# Reading a nanobody interface on a GNAT acetyltransferase

The target was a GNAT family acetyltransferase from Halobacillus, possibly a single domain of it: MIREAVIDDANNLAELMKTLGYPATENEMRRRLEVILPHNDFKTFVYDSTEGVIGMIGMSFSYAYHTDSPHVRVIAFVVDRKHQGEGVGRLLMKEAEQWSEVKGDKTIQLNSGNRKEREVTHKIYEGFGFVGKATGFYKKL

The starting binder was this nanobody (VHH): QVQLQESGGGLVQAGGSLRLSCAVSGITGGIYNAYWYRQAPGKQRELVAIIYDSGNTAYADSAKGRFTISRDNTKNTVYLQMDNLKPEDTAVYYCNALVYDEEYWGQGTQVTVSS

Modelled complex:
Amino acid sequence: MIREAVIDDANNLAELMKTLGYPATENEMRRRLEVILPHNDFKTFVYDSTEGVIGMIGMSFSYAYHTDSPHVRVIAFVVDRKHQGEGVGRLLMKEAEQWSEVKGDKTIQLNSGNRKEREVTHKIYEGFGFVGKATGFYKKL
Amino acid sequence: QVQLQESGGGLVQAGGSLRLSCAVSGITGGIYNAYWYRQAPGKQRELVAIIYDSGNTAYADSAKGRFTISRDNTKNTVYLQMDNLKPEDTAVYYCNALVYDEEYWGQGTQVTVSS
């Protein structure tokens, strides 16, 4: 079942972040969720199953200087390894697209690393209709 | 089998109100998330309103302040209250819902707003 995330999902979401390659403690995840979940410019959906929370998609919304359309960026999208290929990701993505559409967005974006171990993930995003377009630049301050 | 049936459409004068209903039948559980779409002649179908399982709602800019989505889980029914209707609200309105992790659509109900 797709539902909005709640703060008590912190432990399950921390475990899902491990699958995404970003391990976190429950306490670290809870602190992040305390900022994210009440913020109107973020939206987080989970797939809640009889086995617990097995997938999530998290997004941010922002305005842009270069166009009138706002932007929605998928900032986390992960399904538990045991449940990949069961349609959970498609349900999560569909819900994200509906939220994006109602916010007036015509384009959903995400950033994914260019390293080799991300090539399978890039194919998954292409299957959802994403097209790779840009290089990210990062500067430590 | 799961079916969604819209009702409550019709002809109304500008400034008037209509209440659309979407009855969900063929289920023993509740409706999870529900959506109202509309499609005017020659235009793409557009999302108008969302109601989540939590009761939180979201609205397209064209609907904010005039339309209210709600539901009654005891009747498995989703509503769209439409106030201060304008001729540009003329469209076929479609109910959409997730039931048992599958997406279902109604057949639509016509709303016509005359000036």

The site combined helical target residues, including L91, K94, E95, Q98 and V102, with strand residues, including M1, E4, K43, F45 and Y47. The nanobody met it with all three CDR loops and part of its framework. Numbering runs sequentially along each chain and follows no antibody scheme.

Nothing here was measured; every structure and outcome is a computed prediction. Each step made one or more substitutions in the parent, the best design up to that point, and was compared with it.

## CDR1 and the neighbouring loops

Step 1 changed N to I at position 33 in CDR1, where the asparagine had donated a hydrogen bond to the target's E95. The variant ranked lower, and its placement on the target became uncertain. Isoleucine cannot hydrogen-bond through its side chain, so it probably left the carboxylate short of a partner.

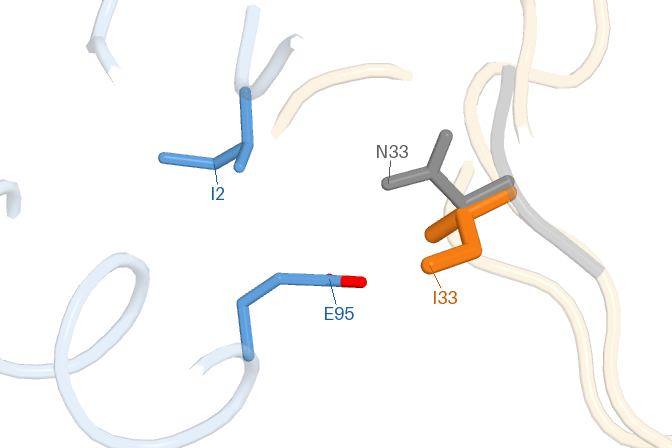
N to I at position 33, laid onto the parent's pose near I2 and E95, with the old side chain gray, the new one orange and target residues blue. In every panel, a dashed line is a polar contact in that particular model; the discussion ignores those that don't recur across predictions.

Step 2 combined Y to F at position 32, Y to F at position 52 and E to T at position 103. The binder's Y32 had rested on the target's M1, Y52 had lain against E4, K43 and F45, and E103 had formed a salt bridge with K94. Predicted affinity decreased, and no reliable complex emerged. Two hydroxyls and a charge disappeared together, so no single loss could be blamed.

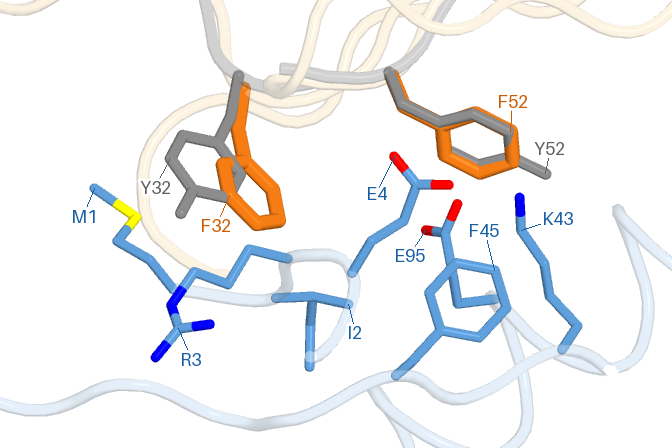
Y to F at positions 32 and 52, overlaid on the parent's pose among target residues including M1, E4, K43 and F45.

Step 3 made N to M at position 33, Y to K at position 35 and A to V at position 58. The binder's N33 had hydrogen-bonded to the target's E95, Y35 had done so to both E95 and Q98, and A58 had only grazed V102. The set was expected to hurt, and the binding geometry was left unresolved. Disrupting the polar network around E95 was a plausible cause, though the three effects could not be separated.

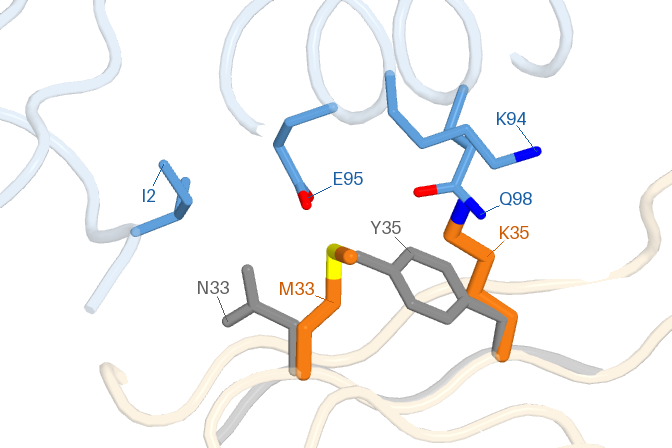
N to M at position 33 and Y to K at position 35, placed on the parent's pose near the target's K94, E95 and Q98.

## CDR2 and CDR3 across the helix and strands

Step 4 tested A to V at position 58 alone, enlarging the CDR2 residue that just reached the target's V102. It ranked lower, with no dependable docking arrangement. Valine seemed a reasonable neighbour for another valine, and the contacts offered no explanation. The parent was still the starting design.

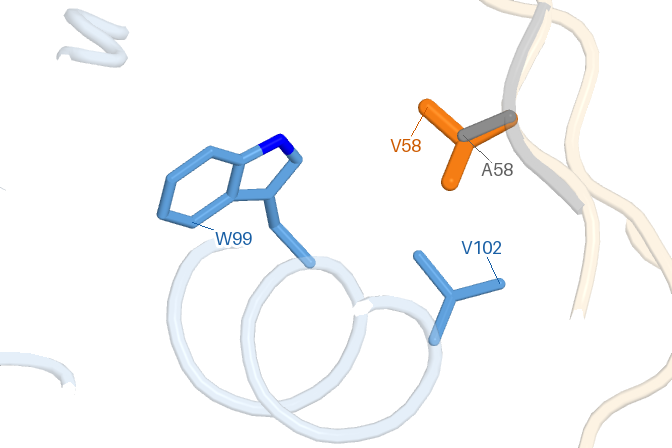
A to V at position 58, superimposed on the parent's pose beside the target's W99 and V102.

Step 5 introduced E to W at position 103 in CDR3, removing the salt bridge to the target's K94. Predicted affinity increased greatly, and this variant became the parent. The tryptophan lay against the target's L91, K94 and Q98 and hydrogen-bonded to Q98, while the binder's Y35 gained packing against E95. An exposed salt bridge is often worth little, because water competes for both charges. The indole probably did more by covering the leucine and the hydrocarbon stem of the lysine while still offering a polar NH.

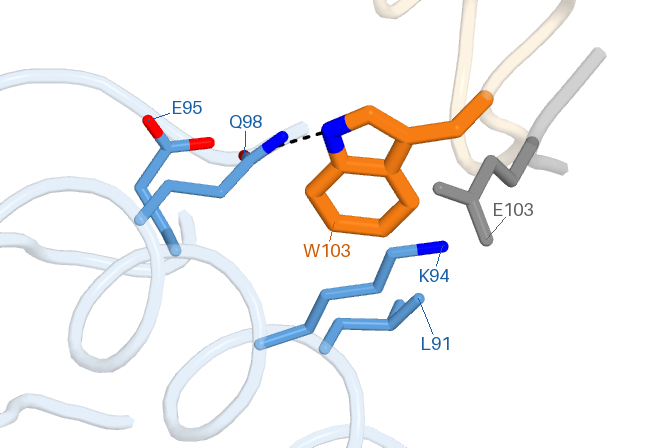
E to W at position 103, with the target's L91, K94, E95 and Q98.

Step 6 replaced Y with N at position 52, the CDR2 residue spanning the target's E4, K43 and F45. The design ranked far lower and could not be positioned with confidence. Asparagine was probably too short and polar to cover the surface that the ring had occupied.

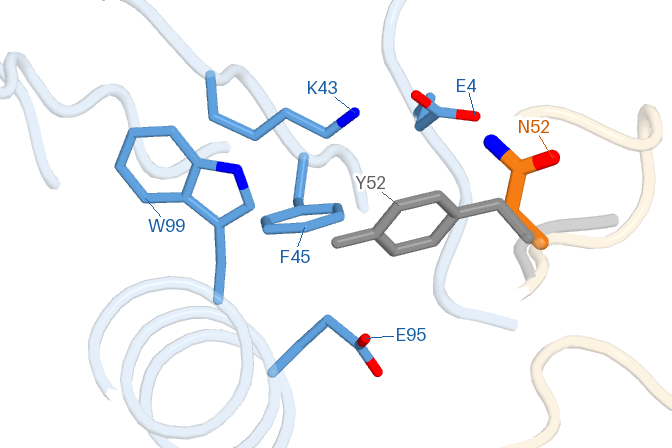
Y to N at position 52, set on the parent's pose with target residues including E4, K43 and F45.

Step 7 exchanged N for S at position 56, where the CDR2 asparagine had both hydrogen-bonded to and leaned on the target's E4. Predicted affinity was essentially unchanged, and the parent stayed. Serine kept the hydrogen bond but lost the packing, and the binder's Y35 no longer packed against E95. A small donor appeared sufficient here.

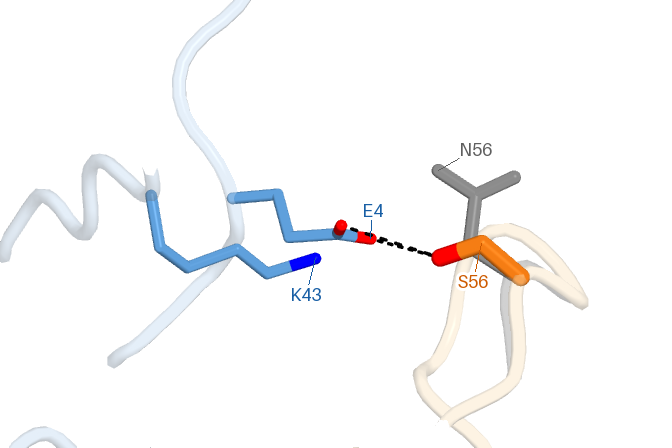
N to S at position 56, near the target's E4 and K43.

Step 8 made L to Q at position 98 of the binder, a CDR3 residue in only light contact with the target's I2 and E95. This was expected to hurt badly, and the model gave no trustworthy placement. Such faint contacts did not account for so large an effect.

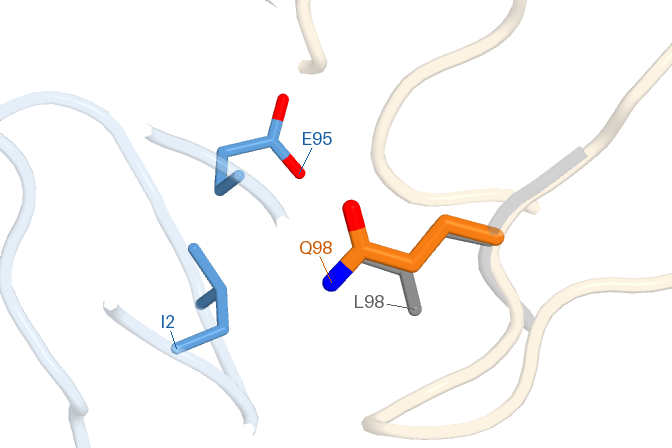
L to Q at position 98, laid onto the parent's pose by the target's I2 and E95.

Step 9 returned to A to V at position 58, where alanine still only brushed the target's V102, now in a parent carrying W103. Predicted affinity was higher, and the valine was carried forward. It packed against V102, extending a hydrophobic contact. The same substitution had ranked lower in step 4, so its value seemed to depend on the background. Perhaps W103 steadied the complex enough for the extra packing to count.

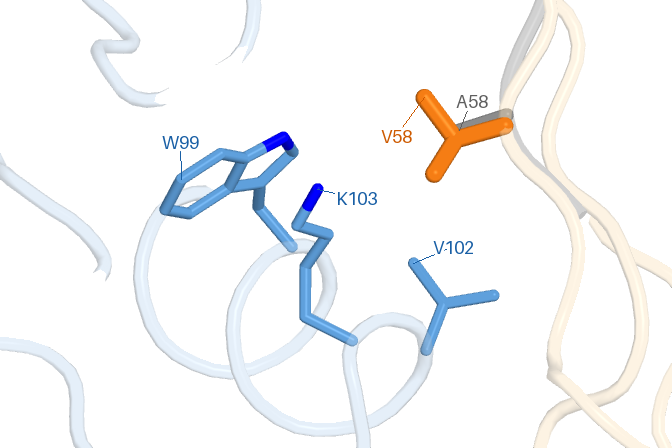
A to V at position 58, with the target's W99, V102 and K103.

Step 10 joined N to S at position 56, D to F at position 101 and W to F at position 103. The binder's N56 had hydrogen-bonded to the target's E4. D101 had hydrogen-bonded to Y47 and contacted L91, and W103 had covered L91 and K94 while bonding to Q98. Predicted affinity decreased sharply, leaving no well-defined complex. Since serine had been neutral in an earlier parent, suspicion fell on the two phenylalanines, neither of which could keep its predecessor's hydrogen bond. Their shares remained unknown.

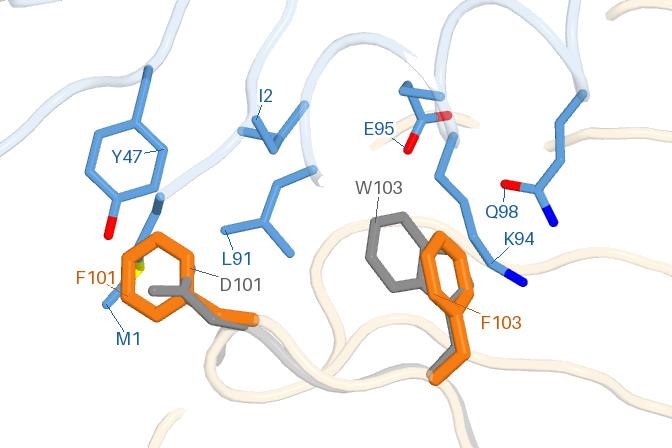
D to F at position 101 and W to F at position 103, overlaid on the parent's pose near target residues including Y47, L91, K94 and Q98.

## Contacts around E4, Q98 and V102

Step 11 changed N to G at position 56, removing the side chain that hydrogen-bonded to the target's E4. The variant ranked lower. Glycine made no lasting contact with the target. Taken with the tolerated serine, this suggested that the hydrogen bond mattered more than side-chain size, although added loop flexibility may also have contributed.

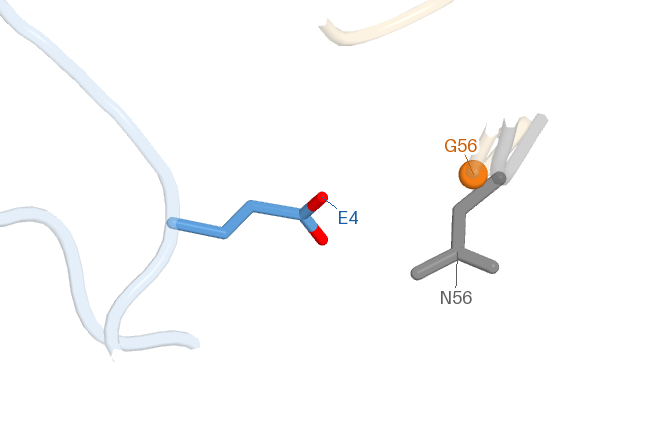
N to G at position 56, opposite the target's E4.

Step 12 substituted L for Y at position 35 in CDR1. The tyrosine had packed against the target's E95 and Q98 and hydrogen-bonded to both. Predicted affinity was much lower, and the binder's orientation became doubtful. Leucine has neither the reach nor the hydroxyl of tyrosine, so it likely left two polar groups poorly satisfied in the middle of the interface.

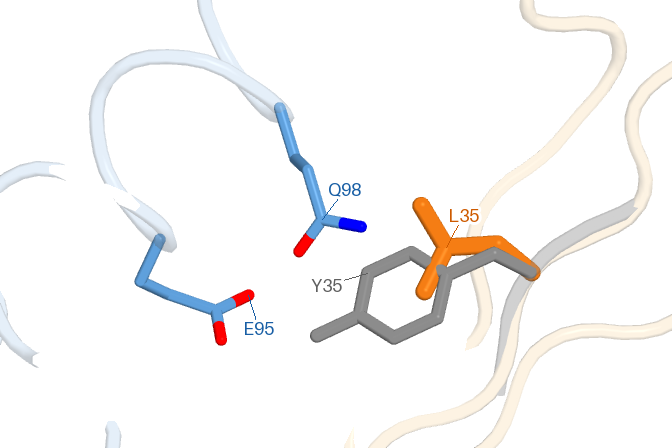
Y to L at position 35, placed on the parent's pose with the target's E95 and Q98.

Step 13 made V to D at position 58, putting a charge where the binder had packed against the target's V102. It ranked about level with the parent, which kept its valine. The aspartate formed a salt bridge with the target's K43 and a hydrogen bond with W99. These apparently offset the lost packing and the cost of shedding water, without a net gain.

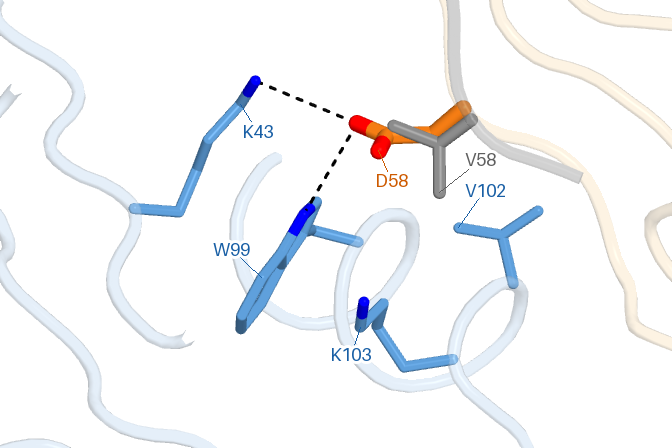
V to D at position 58, among the target's K43, W99, V102 and K103.

## The strands and the target's N-terminus

Step 14 changed D to T at position 101. This CDR3 aspartate had hydrogen-bonded to the target's Y47 and packed against Y47 and L91. The substitution was expected to hurt greatly. Threonine retained only marginal contact with either residue, and the hydrogen bond vanished. Its hydroxyl was probably a poor stand-in for a carboxylate, which reaches farther and accepts strongly from a phenol.

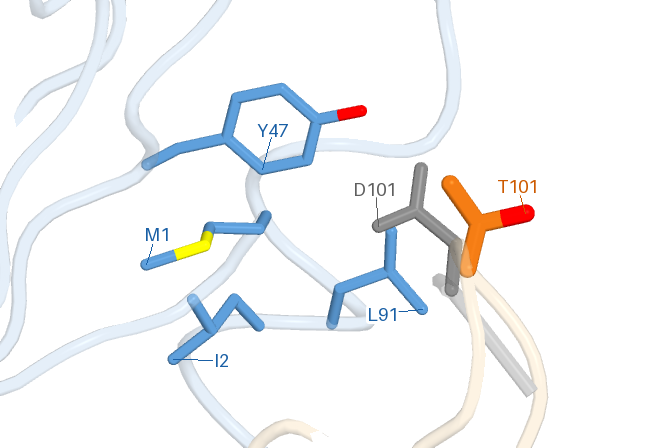
D to T at position 101, with the target's M1, I2, Y47 and L91.

Step 15 tried Y to E at position 52, again replacing the ring that lay across the target's E4, K43 and F45. Predicted affinity decreased steeply, and no convincing bound arrangement was found. Glutamate might have paired with K43, but it also brought negative charge near E4. As with asparagine, the loss of a broad aromatic surface was the simplest explanation.

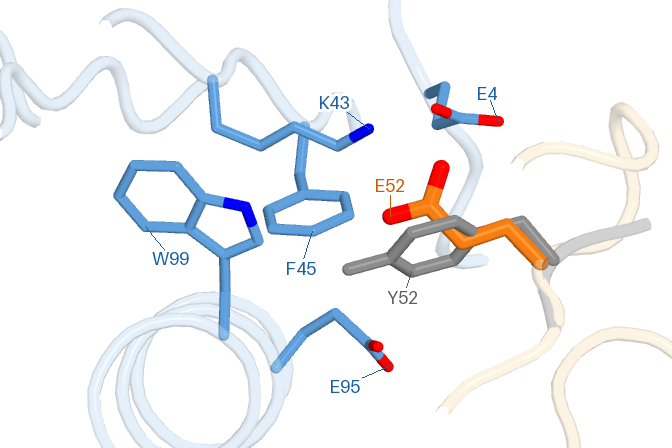
Y to E at position 52, superimposed on the parent's pose near target residues including E4, K43 and F45.

Step 16 combined G to R at position 30, Y to N at position 32 and L to Q at position 98. The binder's G30 had made no stable contact, Y32 had rested on the target's M1, and L98 had skimmed I2 and E95. The combination ranked higher, and all three substitutions were kept. N32 still packed against M1 and added a hydrogen bond to the backbone of I2. R30 found no steady partner, and the binder's Q98 remained as peripheral as the leucine. The new bond was an appealing explanation, but no variant isolated it. Nor did the contacts show why a glutamine so costly in step 8 was accommodated here.

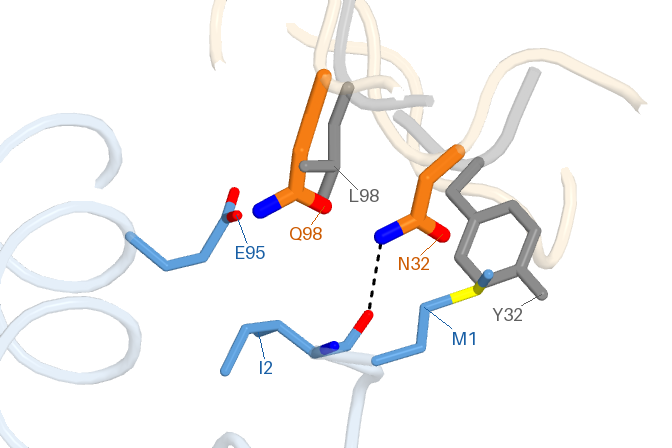
Y to N at position 32 and L to Q at position 98, with the target's M1, I2 and E95.

## The interface as a whole

The best design overall carried R30, N32, V58, Q98 and W103. It ranked far higher than the start, and its interface was modelled with confidence.

Its sequence was: QVQLQESGGGLVQAGGSLRLSCAVSGITGRINNAYWYRQAPGKQRELVAIIYDSGNTVYADSAKGRFTISRDNTKNTVYLQMDNLKPEDTAVYYCNAQVYDEWYWGQGTQVTVSS

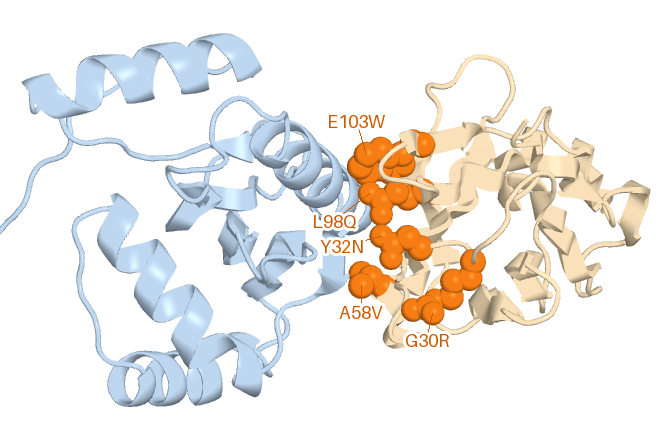
The whole final complex, with the target pale blue, the binder pale orange and side chains that differ from the start as orange spheres.

Along the target's helix, the predictions favored a large aromatic with a hydrogen-bond donor, tryptophan, at binder position 103, covering L91 and K94. They also favored keeping the binder's N33 and Y35 as polar partners for the target's E95 and Q98. The binder's Y37 and N96 bonded to that same glutamine, and L47 and I50 packed against V102, but these four were never varied. Once W103 was present, position 58 suited either valine against V102 or aspartate toward K43 and W99.

On the strands, the predictions favored tyrosine at binder position 52, a small donor such as asparagine or serine at 56 for the target's E4, and aspartate at 101 for Y47. Asparagine at 32 was supported only together with R30 and Q98.

They disfavored aliphatic replacements at 33 and 35, non-aromatic polar residues at 52, glycine at 56 and threonine at 101. Valine at 58 and glutamine at 98 each ranked lower in one setting yet appeared in the best design, so both needed judging alongside the rest of the binder.